Client: A methionine lies among valines and lysines on the strands of my target, large ribosomal subunit protein uL14 from Thermus thermophilus. What does a nanobody need to suit that surface?

The target sequence is: MIQPQTYLEVADNTGARKIMCIRVLKGSNAKYATVGDVIVASVKEAIPRGAVKEGDVVKAVVVRTKKEVKRPDGSAIRFDDNAAVIINNQLEPRGTRVFGPVARELREKGFMKIVSLAPEVL

The starting nanobody is: QVQLQESGGGLVQAGGSLRLSCAASERIDSLILMGWYRQAPGKEREFVATIHDDGFTNYADSVKGRFTISRDNAKNTVYLQMNSLKPEDTAVYYCAALRLRGDDLDQYWGQGTQVTVSS

Predicted complex (target, then binder):
């Protein structure tokens, strides 16, 4: 489950490597984020001279979770890590590349650019 | 537009203490996060500590156990208590705040206050 204090890998080329969730943006009562949900997070690790620095606060969309995601057809999926892509206020990726697979739920939630940049959509 | 005013910086000997204050122009309970960042000459800005609107706090490893962030909603003020100060803590300390309105995230910065720790 993605919640405040959860660490996520960054699956883009913004220069951030790890982020920590601060807030889940899923409505007034949401406590947990899953794939396709937007979070506010702080950057915990970043490369030097990247577009994002340690301590920056960013919006990000969750693209992978270790926690199982149940689908309407009765199937389920999970990933080997928790990962997110950093976005701007217009919900567009701030980087130009996406690393690793993304959950297909991102397409349904309107993250078409991220889906187009991903090497796999699962 | 949230305006932030830092105070409490100054010169202190190593091992000493200072308390920084950051007064906000709006109610701080309407801000999802406030915090402190610092920048030493020739270095990049570094995260120090944050406090969330629900009271959760987070600290940089370099200050854990020495610095404490707190808030006083009645005074619209966030504090950074800095104990056991080291010369490495010398920097300009900036207050930052985040406002979330709907899905819009806005970030505000103060002007900074100088902290100098002498050996």
């Amino acid at each position: 489950m993605i919640q405040p204090q959860t660490y996520l890998e960054v699956a883009d080329n913004t220069g951030a490597r790890k982020i920590m969730c601060i807030r889940v943006l899923k409505g007034s009562n949401a406590k947990y984020a899953t794939v396709g949900d937007v979070i506010v997070a702080s950057v915990k690790e970043a490369i030097p001279r990247g577009a994002v620095k340690e301590g920056d606060v960013v919006k990000a969309v969750v693209v992978r979770t270790k926690k199982e995601v149940k689908r309407p057809d009765g199937s389920a999926i999970r990933f080997d890590d928790n990962a997110a892509v950093i976005i701007n206020n217009q919900l567009e990726p701030r980087g130009t590349r996406v690393f690793g697979p993304v959950a297909r739920e991102l397409r349904e939630k309107g993250f078409m650019k991220i889906v187009s940049l991903a090497p796999e959509v699962l | 537009q949230v305006q932030l005013q830092e105070s409490g910086g100054g010169l202190v000997q190593a091992g000493g203490s200072l308390r920084l204050s950051c007064a906000a122009s709006e109610r701080i309970d309407s801000l999802i996060l406030m915090g402190w960042y610092r920048q030493a000459p020739g270095k990049e800005r570094e995260f120090v500590a944050t406090i969330h609107d629900d009271g959760f706090t987070n600290y940089a490893d370099s200050v854990k156990g020495r610095f404490t962030i707190s808030r006083d909603n009645a005074k619209n003020t966030v504090y950074l208590q800095m104990n056991s100060l080291k010369p490495e803590d010398t920097a300009v300390y900036y207050c930052a705040a985040l406002r979330l309105r709907g899905d819009d995230l806005d970030q505000y910065w103060g002007q900074g206050t100088q902290v100098t720790v002498s050996s």

Consultant: We can compare each variant with the parent sequence, meaning the best design up to that point. All structures and effects on binding here are computed predictions, not measurements. Replacements are always in the nanobody, which is numbered sequentially rather than by an antibody scheme.

Client: What does p.Leu100Ile do?

Consultant: Leu100 is in CDR3, and its contacts are unknown because the starting design has no reliable placement on the target. Predicted binding is essentially unchanged. Placement remains uncertain with isoleucine, and the parent sequence keeps leucine.

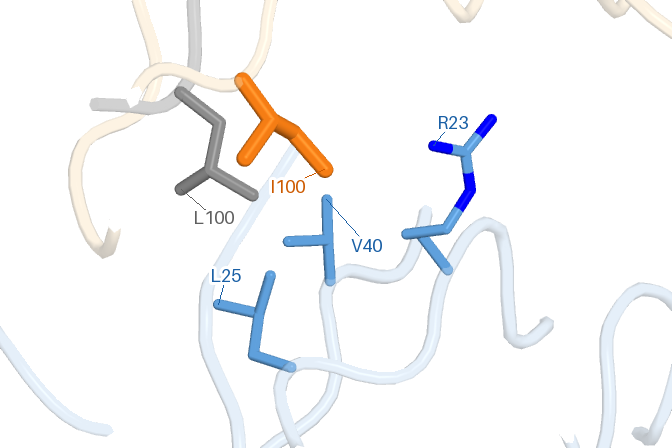
The p.Leu100Ile replacement, with the old side chain in gray, the new one in orange, and target Arg23, Leu25 and Val40 in blue. Dashes in these pictures mark polar contacts in a single prediction; some don't hold up in repeat predictions, and the text doesn't count them.

Client: And p.Leu105Arg, in the same loop?

Consultant: Leu105 likewise has no partners I can name. The modelled interaction gets weaker, so leucine stays. A positive charge may be unwelcome on this basic target, but without a dependable pose that is only a guess.

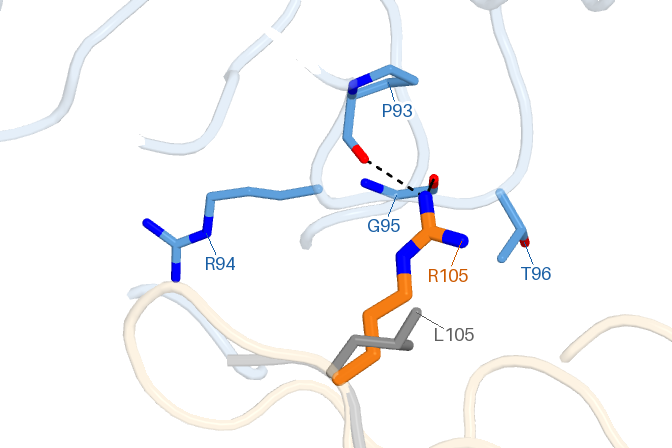
The p.Leu105Arg replacement, with the old binder overlaid on the new pose beside target Pro93, Arg94, Gly95 and Thr96.

Client: How about p.Asn58Glu?

Consultant: Asn58 is in CDR2, its contacts also unresolved. This replacement is predicted to strengthen binding. Glu58 rests against target Met20 and forms a salt bridge with target Lys44, so its length and negative charge probably both help anchor the nanobody. It enters the parent sequence.

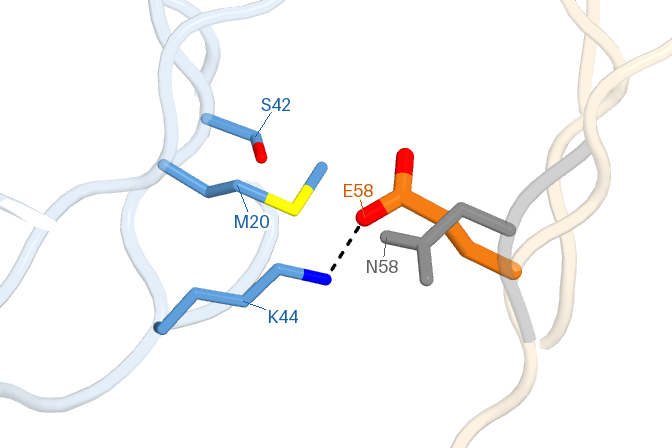
The p.Asn58Glu replacement with target Met20, Ser42 and Lys44.

Client: What happens with p.Asp103Glu?

Consultant: Asp103, in CDR3, has a backbone hydrogen bond to target Lys59. The modelled interaction stays about level. Glu103 keeps that bond, which plausibly depends little on side-chain length, although nanobody Tyr37 loses its packing against target Gly55. Aspartate is retained.

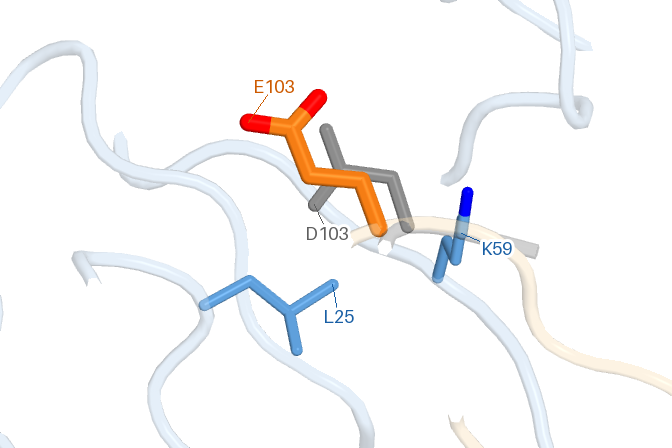
The p.Asp103Glu replacement with target Leu25 and Lys59.

Client: And p.Ile32Glu?

Consultant: Ile32, in CDR1, leans on target Arg23. The modelled interaction gets far weaker, and the variant is dropped. The nanobody can no longer be placed with confidence. Although glutamate could in principle pair with arginine, this position seems to need nonpolar packing instead.

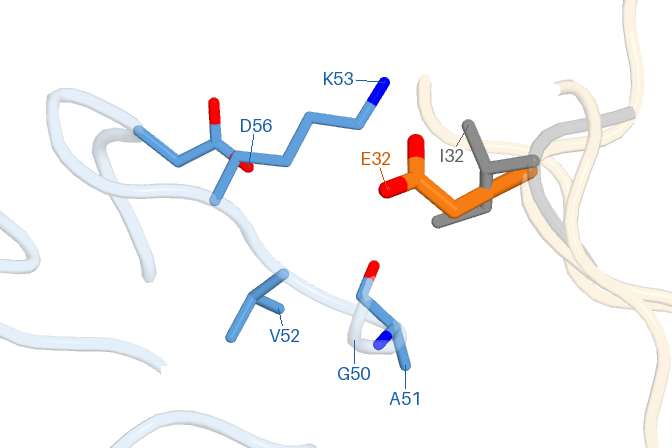
The p.Ile32Glu replacement, with the old binder overlaid on the new pose beside target Gly50, Ala51, Val52, Lys53 and Asp56.

Client: What about p.Ile32Leu + p.Leu33Ala?

Consultant: Ile32 lies against target Arg23, while its CDR1 neighbour Leu33 only grazes target Ile22. Together the replacements are predicted to strengthen binding greatly. Leu32 lightly brushes target Ile22, Arg23 and Val40, and Ala33 has no consistent partner. Elsewhere, nanobody Glu58 gains a hydrogen bond to target Ser42, and nanobody Asp104 and Leu105 settle against target Asn89 and Val57, respectively. A reshaped CDR1 may let the other loops seat better, but neither replacement can take the credit alone. Both are carried forward.

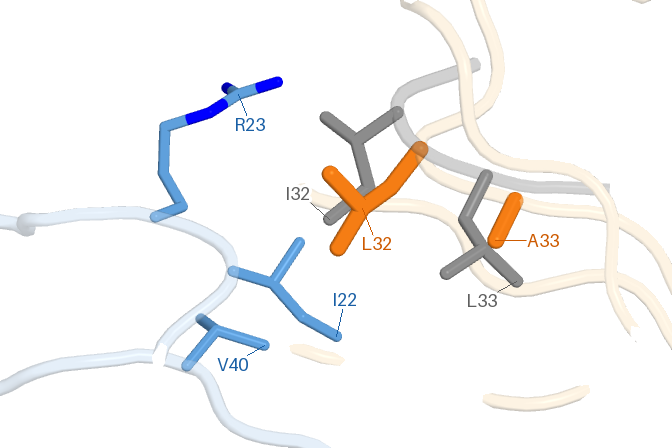
The p.Ile32Leu + p.Leu33Ala replacements with target Ile22, Arg23 and Val40.

Client: How does p.Asp104Thr fare?

Consultant: Asp104, in CDR3, sits against target Asn89. Predicted binding hardly moves. Thr104 just skims target Lys59 and Asn89. Nanobody Leu32 and Glu58 gain packing on target Arg23 and Met20, but target Lys53 loses its salt bridge with nanobody Glu44 and finds the like-charged nanobody Arg45 nearby. These shifts may cancel out. The parent sequence keeps Asp104.

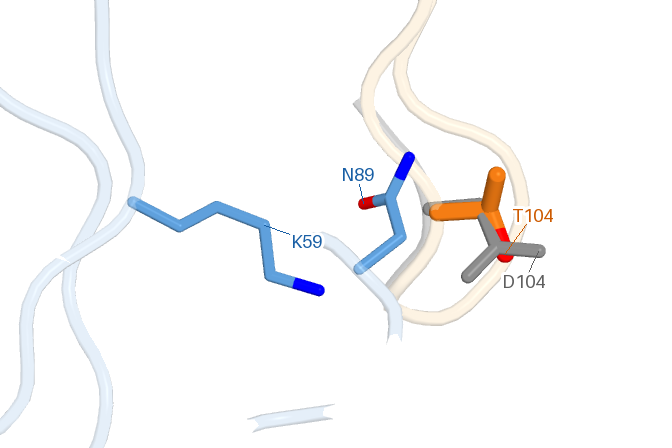
The p.Asp104Thr replacement with target Lys59 and Asn89.

Client: And p.Leu98Phe?

Consultant: Leu98, in CDR3, contacts target Val57. The modelled interaction gets much stronger. Phe98 meets the same valine, while nanobody Leu32 and Leu100 now press on target Arg23, and the nanobody's framework Phe47 reaches target Glu54. The larger, flat ring probably fills the space in a way that settles the surrounding interface. Phe98 joins the parent sequence.

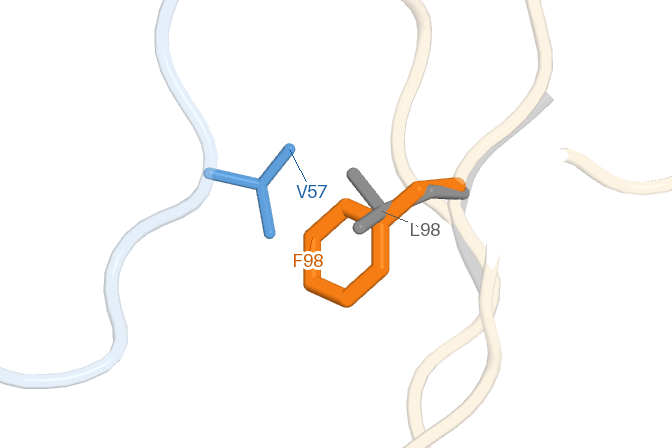
The p.Leu98Phe replacement with target Val57.

Client: What does p.Glu58Asn do in this background?

Consultant: Glu58 touches target Met20, hydrogen bonds to target Ser42 and pairs with the charge of target Lys44. Restoring asparagine is predicted to weaken binding sharply. Asn58 manages only a hydrogen bond to that lysine. Nanobody Leu32 also loses its packing on target Ile22 and Arg23, as does nanobody Phe56 on target Gln5. A shorter, neutral side chain apparently cannot hold this region in place, so Glu58 stays.

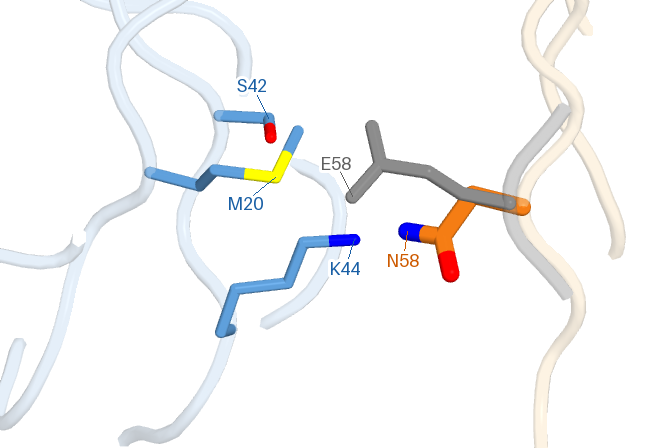
The p.Glu58Asn replacement with target Met20, Ser42 and Lys44.

Client: How about p.His52Ala + p.Asp104Lys?

Consultant: His52, in CDR2, rests on target Ile22, and Asp104 on target Asn89. With this pair the modelled interaction gets far weaker, and no trustworthy pose remains. Alanine may leave a gap, and lysine may be repelled by target Lys59, but the two effects cannot be separated. Neither replacement is kept.

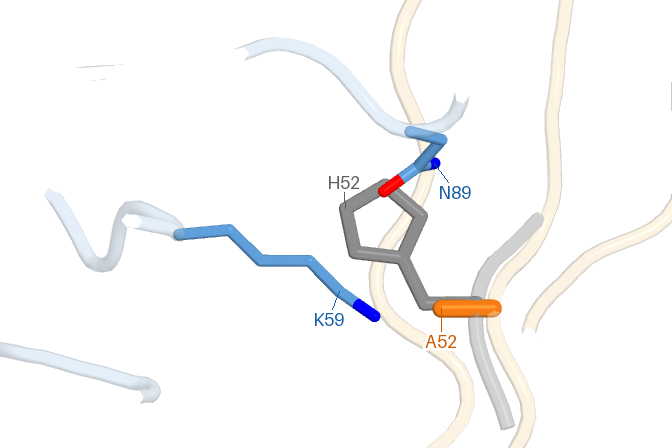
The p.His52Ala replacement, with the old binder overlaid on the new pose and target Lys59 and Asn89 drawn.

Client: What about p.Phe98Ile?

Consultant: Phe98 lies against target Val57. Isoleucine is predicted to weaken binding by a wide margin. It still reaches the valine, yet nanobody Leu32 loses its packing against target Ile22, Arg23 and Val40. Touching the valine thus seems insufficient, and the ring's bulk and shape may support CDR1 as well. Phenylalanine remains.

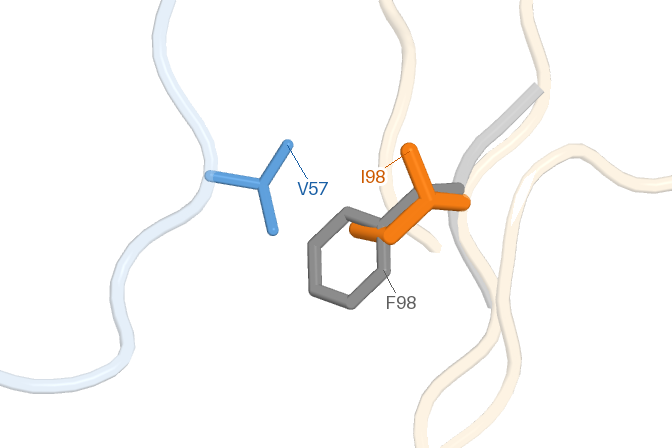
The p.Phe98Ile replacement with target Val57.

Client: And p.Phe56Ile + p.Asp106Ser?

Consultant: Phe56, in CDR2, spans target Gln5 and Met20, while Asp106, in CDR3, scarcely reaches target Asn89. The modelled interaction gets much weaker. Ile56 keeps the glutamine but misses the methionine, and Ser106 makes no lasting contact. Nanobody Leu32 slips from target Ile22 and Arg23, and nanobody Leu100 from that same arginine. Losing the ring is a plausible cause, though the serine could contribute too. The parent sequence stands.

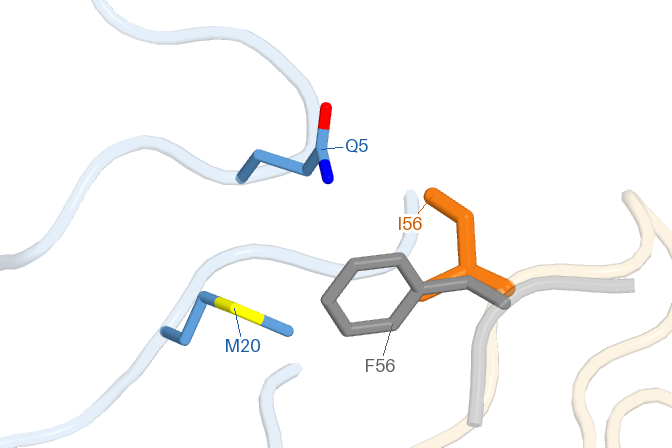
The p.Phe56Ile replacement with target Gln5 and Met20.

Client: What comes of p.His52Ile + p.Leu105Ser?

Consultant: His52 contacts target Ile22. Leu105 nestles among target Val40, Val57, Val58 and Lys59, with a backbone hydrogen bond to target Asn89. This variant is predicted to weaken binding greatly and is set aside. Ile52 still meets target Ile22. Ser105 keeps the lysine contact and backbone bond and adds a hydrogen bond to target Asn89, but gives up the valines. Nanobody Phe98 gains target Val40, whereas nanobody Leu100, Asp103 and Asp104 lose packing on target Arg23, Leu25 and Asn89, respectively. The extra bond probably cannot repay the lost hydrophobic contact, although Ile52 may share the blame.

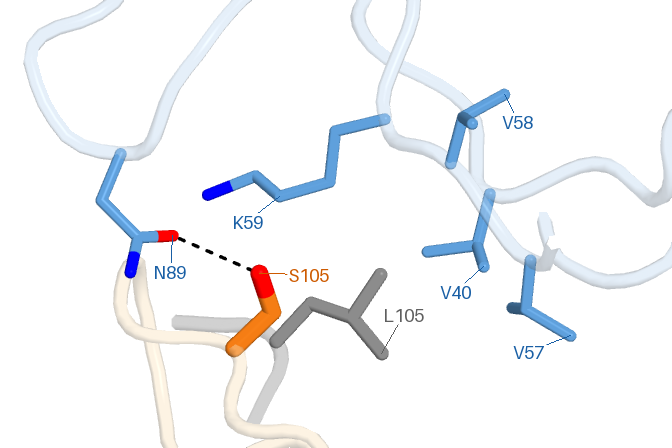
The p.Leu105Ser replacement with target Val40, Val57, Val58, Lys59 and Asn89.

Client: And p.Phe98Val + p.Asp104Leu?

Consultant: Phe98 sits on target Val57 and Asp104 on target Asn89. Here the modelled interaction gets far weaker. Both new side chains keep those partners, but nanobody Leu32 and Leu100 lose their packing on target Arg23, and nanobody Phe47 on target Glu54. That fits a need for the ring at position 98, though an effect of Leu104 cannot be excluded. Neither is adopted.

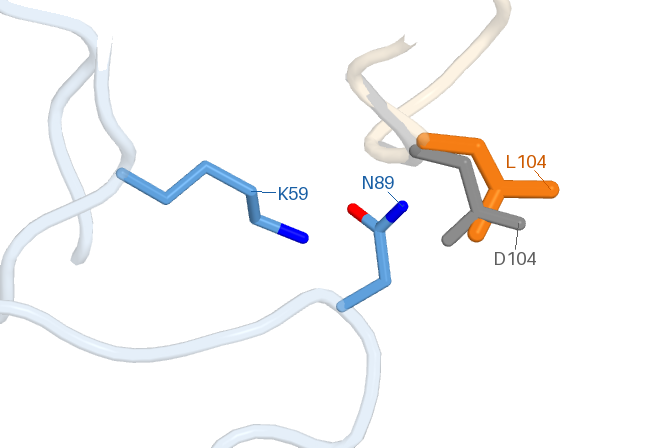
The p.Asp104Leu replacement with target Lys59 and Asn89.

Client: Which design comes out best overall?

Consultant: The one carrying p.Ile32Leu + p.Leu33Ala + p.Asn58Glu + p.Leu98Phe. Its modelled interaction is far stronger than the starting design's, and its interface is predicted with confidence.

Its sequence is: QVQLQESGGGLVQAGGSLRLSCAASERIDSLLAMGWYRQAPGKEREFVATIHDDGFTEYADSVKGRFTISRDNAKNTVYLQMNSLKPEDTAVYYCAAFRLRGDDLDQYWGQGTQVTVSS

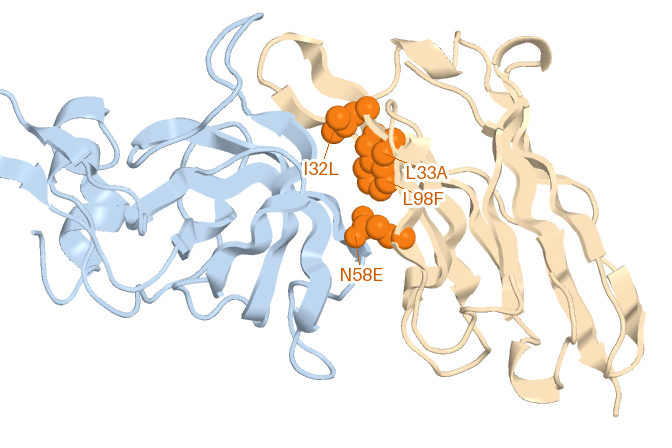
The whole final complex, with the target in pale blue, the nanobody in pale orange and side chains that differ from the start as orange spheres.

Client: So what does this target want from a binder?

Consultant: The predictions favor nonpolar cover for its strands, with acidic partners for the surrounding basic residues. The clearest preferences in the nanobody are glutamate at 58, reaching target Met20, Ser42 and Lys44, and phenylalanine at 98 over target Val57. They also favor nonpolar Leu32, paired with a small Ala33, against target Ile22, Arg23 and Val40.

Nanobody Leu105 on the target's valines, Phe56 on its Met20 and His52 on its Ile22 look worth keeping, though that evidence comes mostly from paired replacements. Nanobody Asp53 and Glu44 form salt bridges with target Arg23 and Lys53, respectively, but no variant tests them directly. Isoleucine at nanobody position 100, glutamate at 103 and threonine at 104 make little predicted difference, the first judged without a reliable pose.

The predictions argue against glutamate at 32, arginine at 105, asparagine at 58 and smaller aliphatic side chains at 98, even when these still touch the same target residue.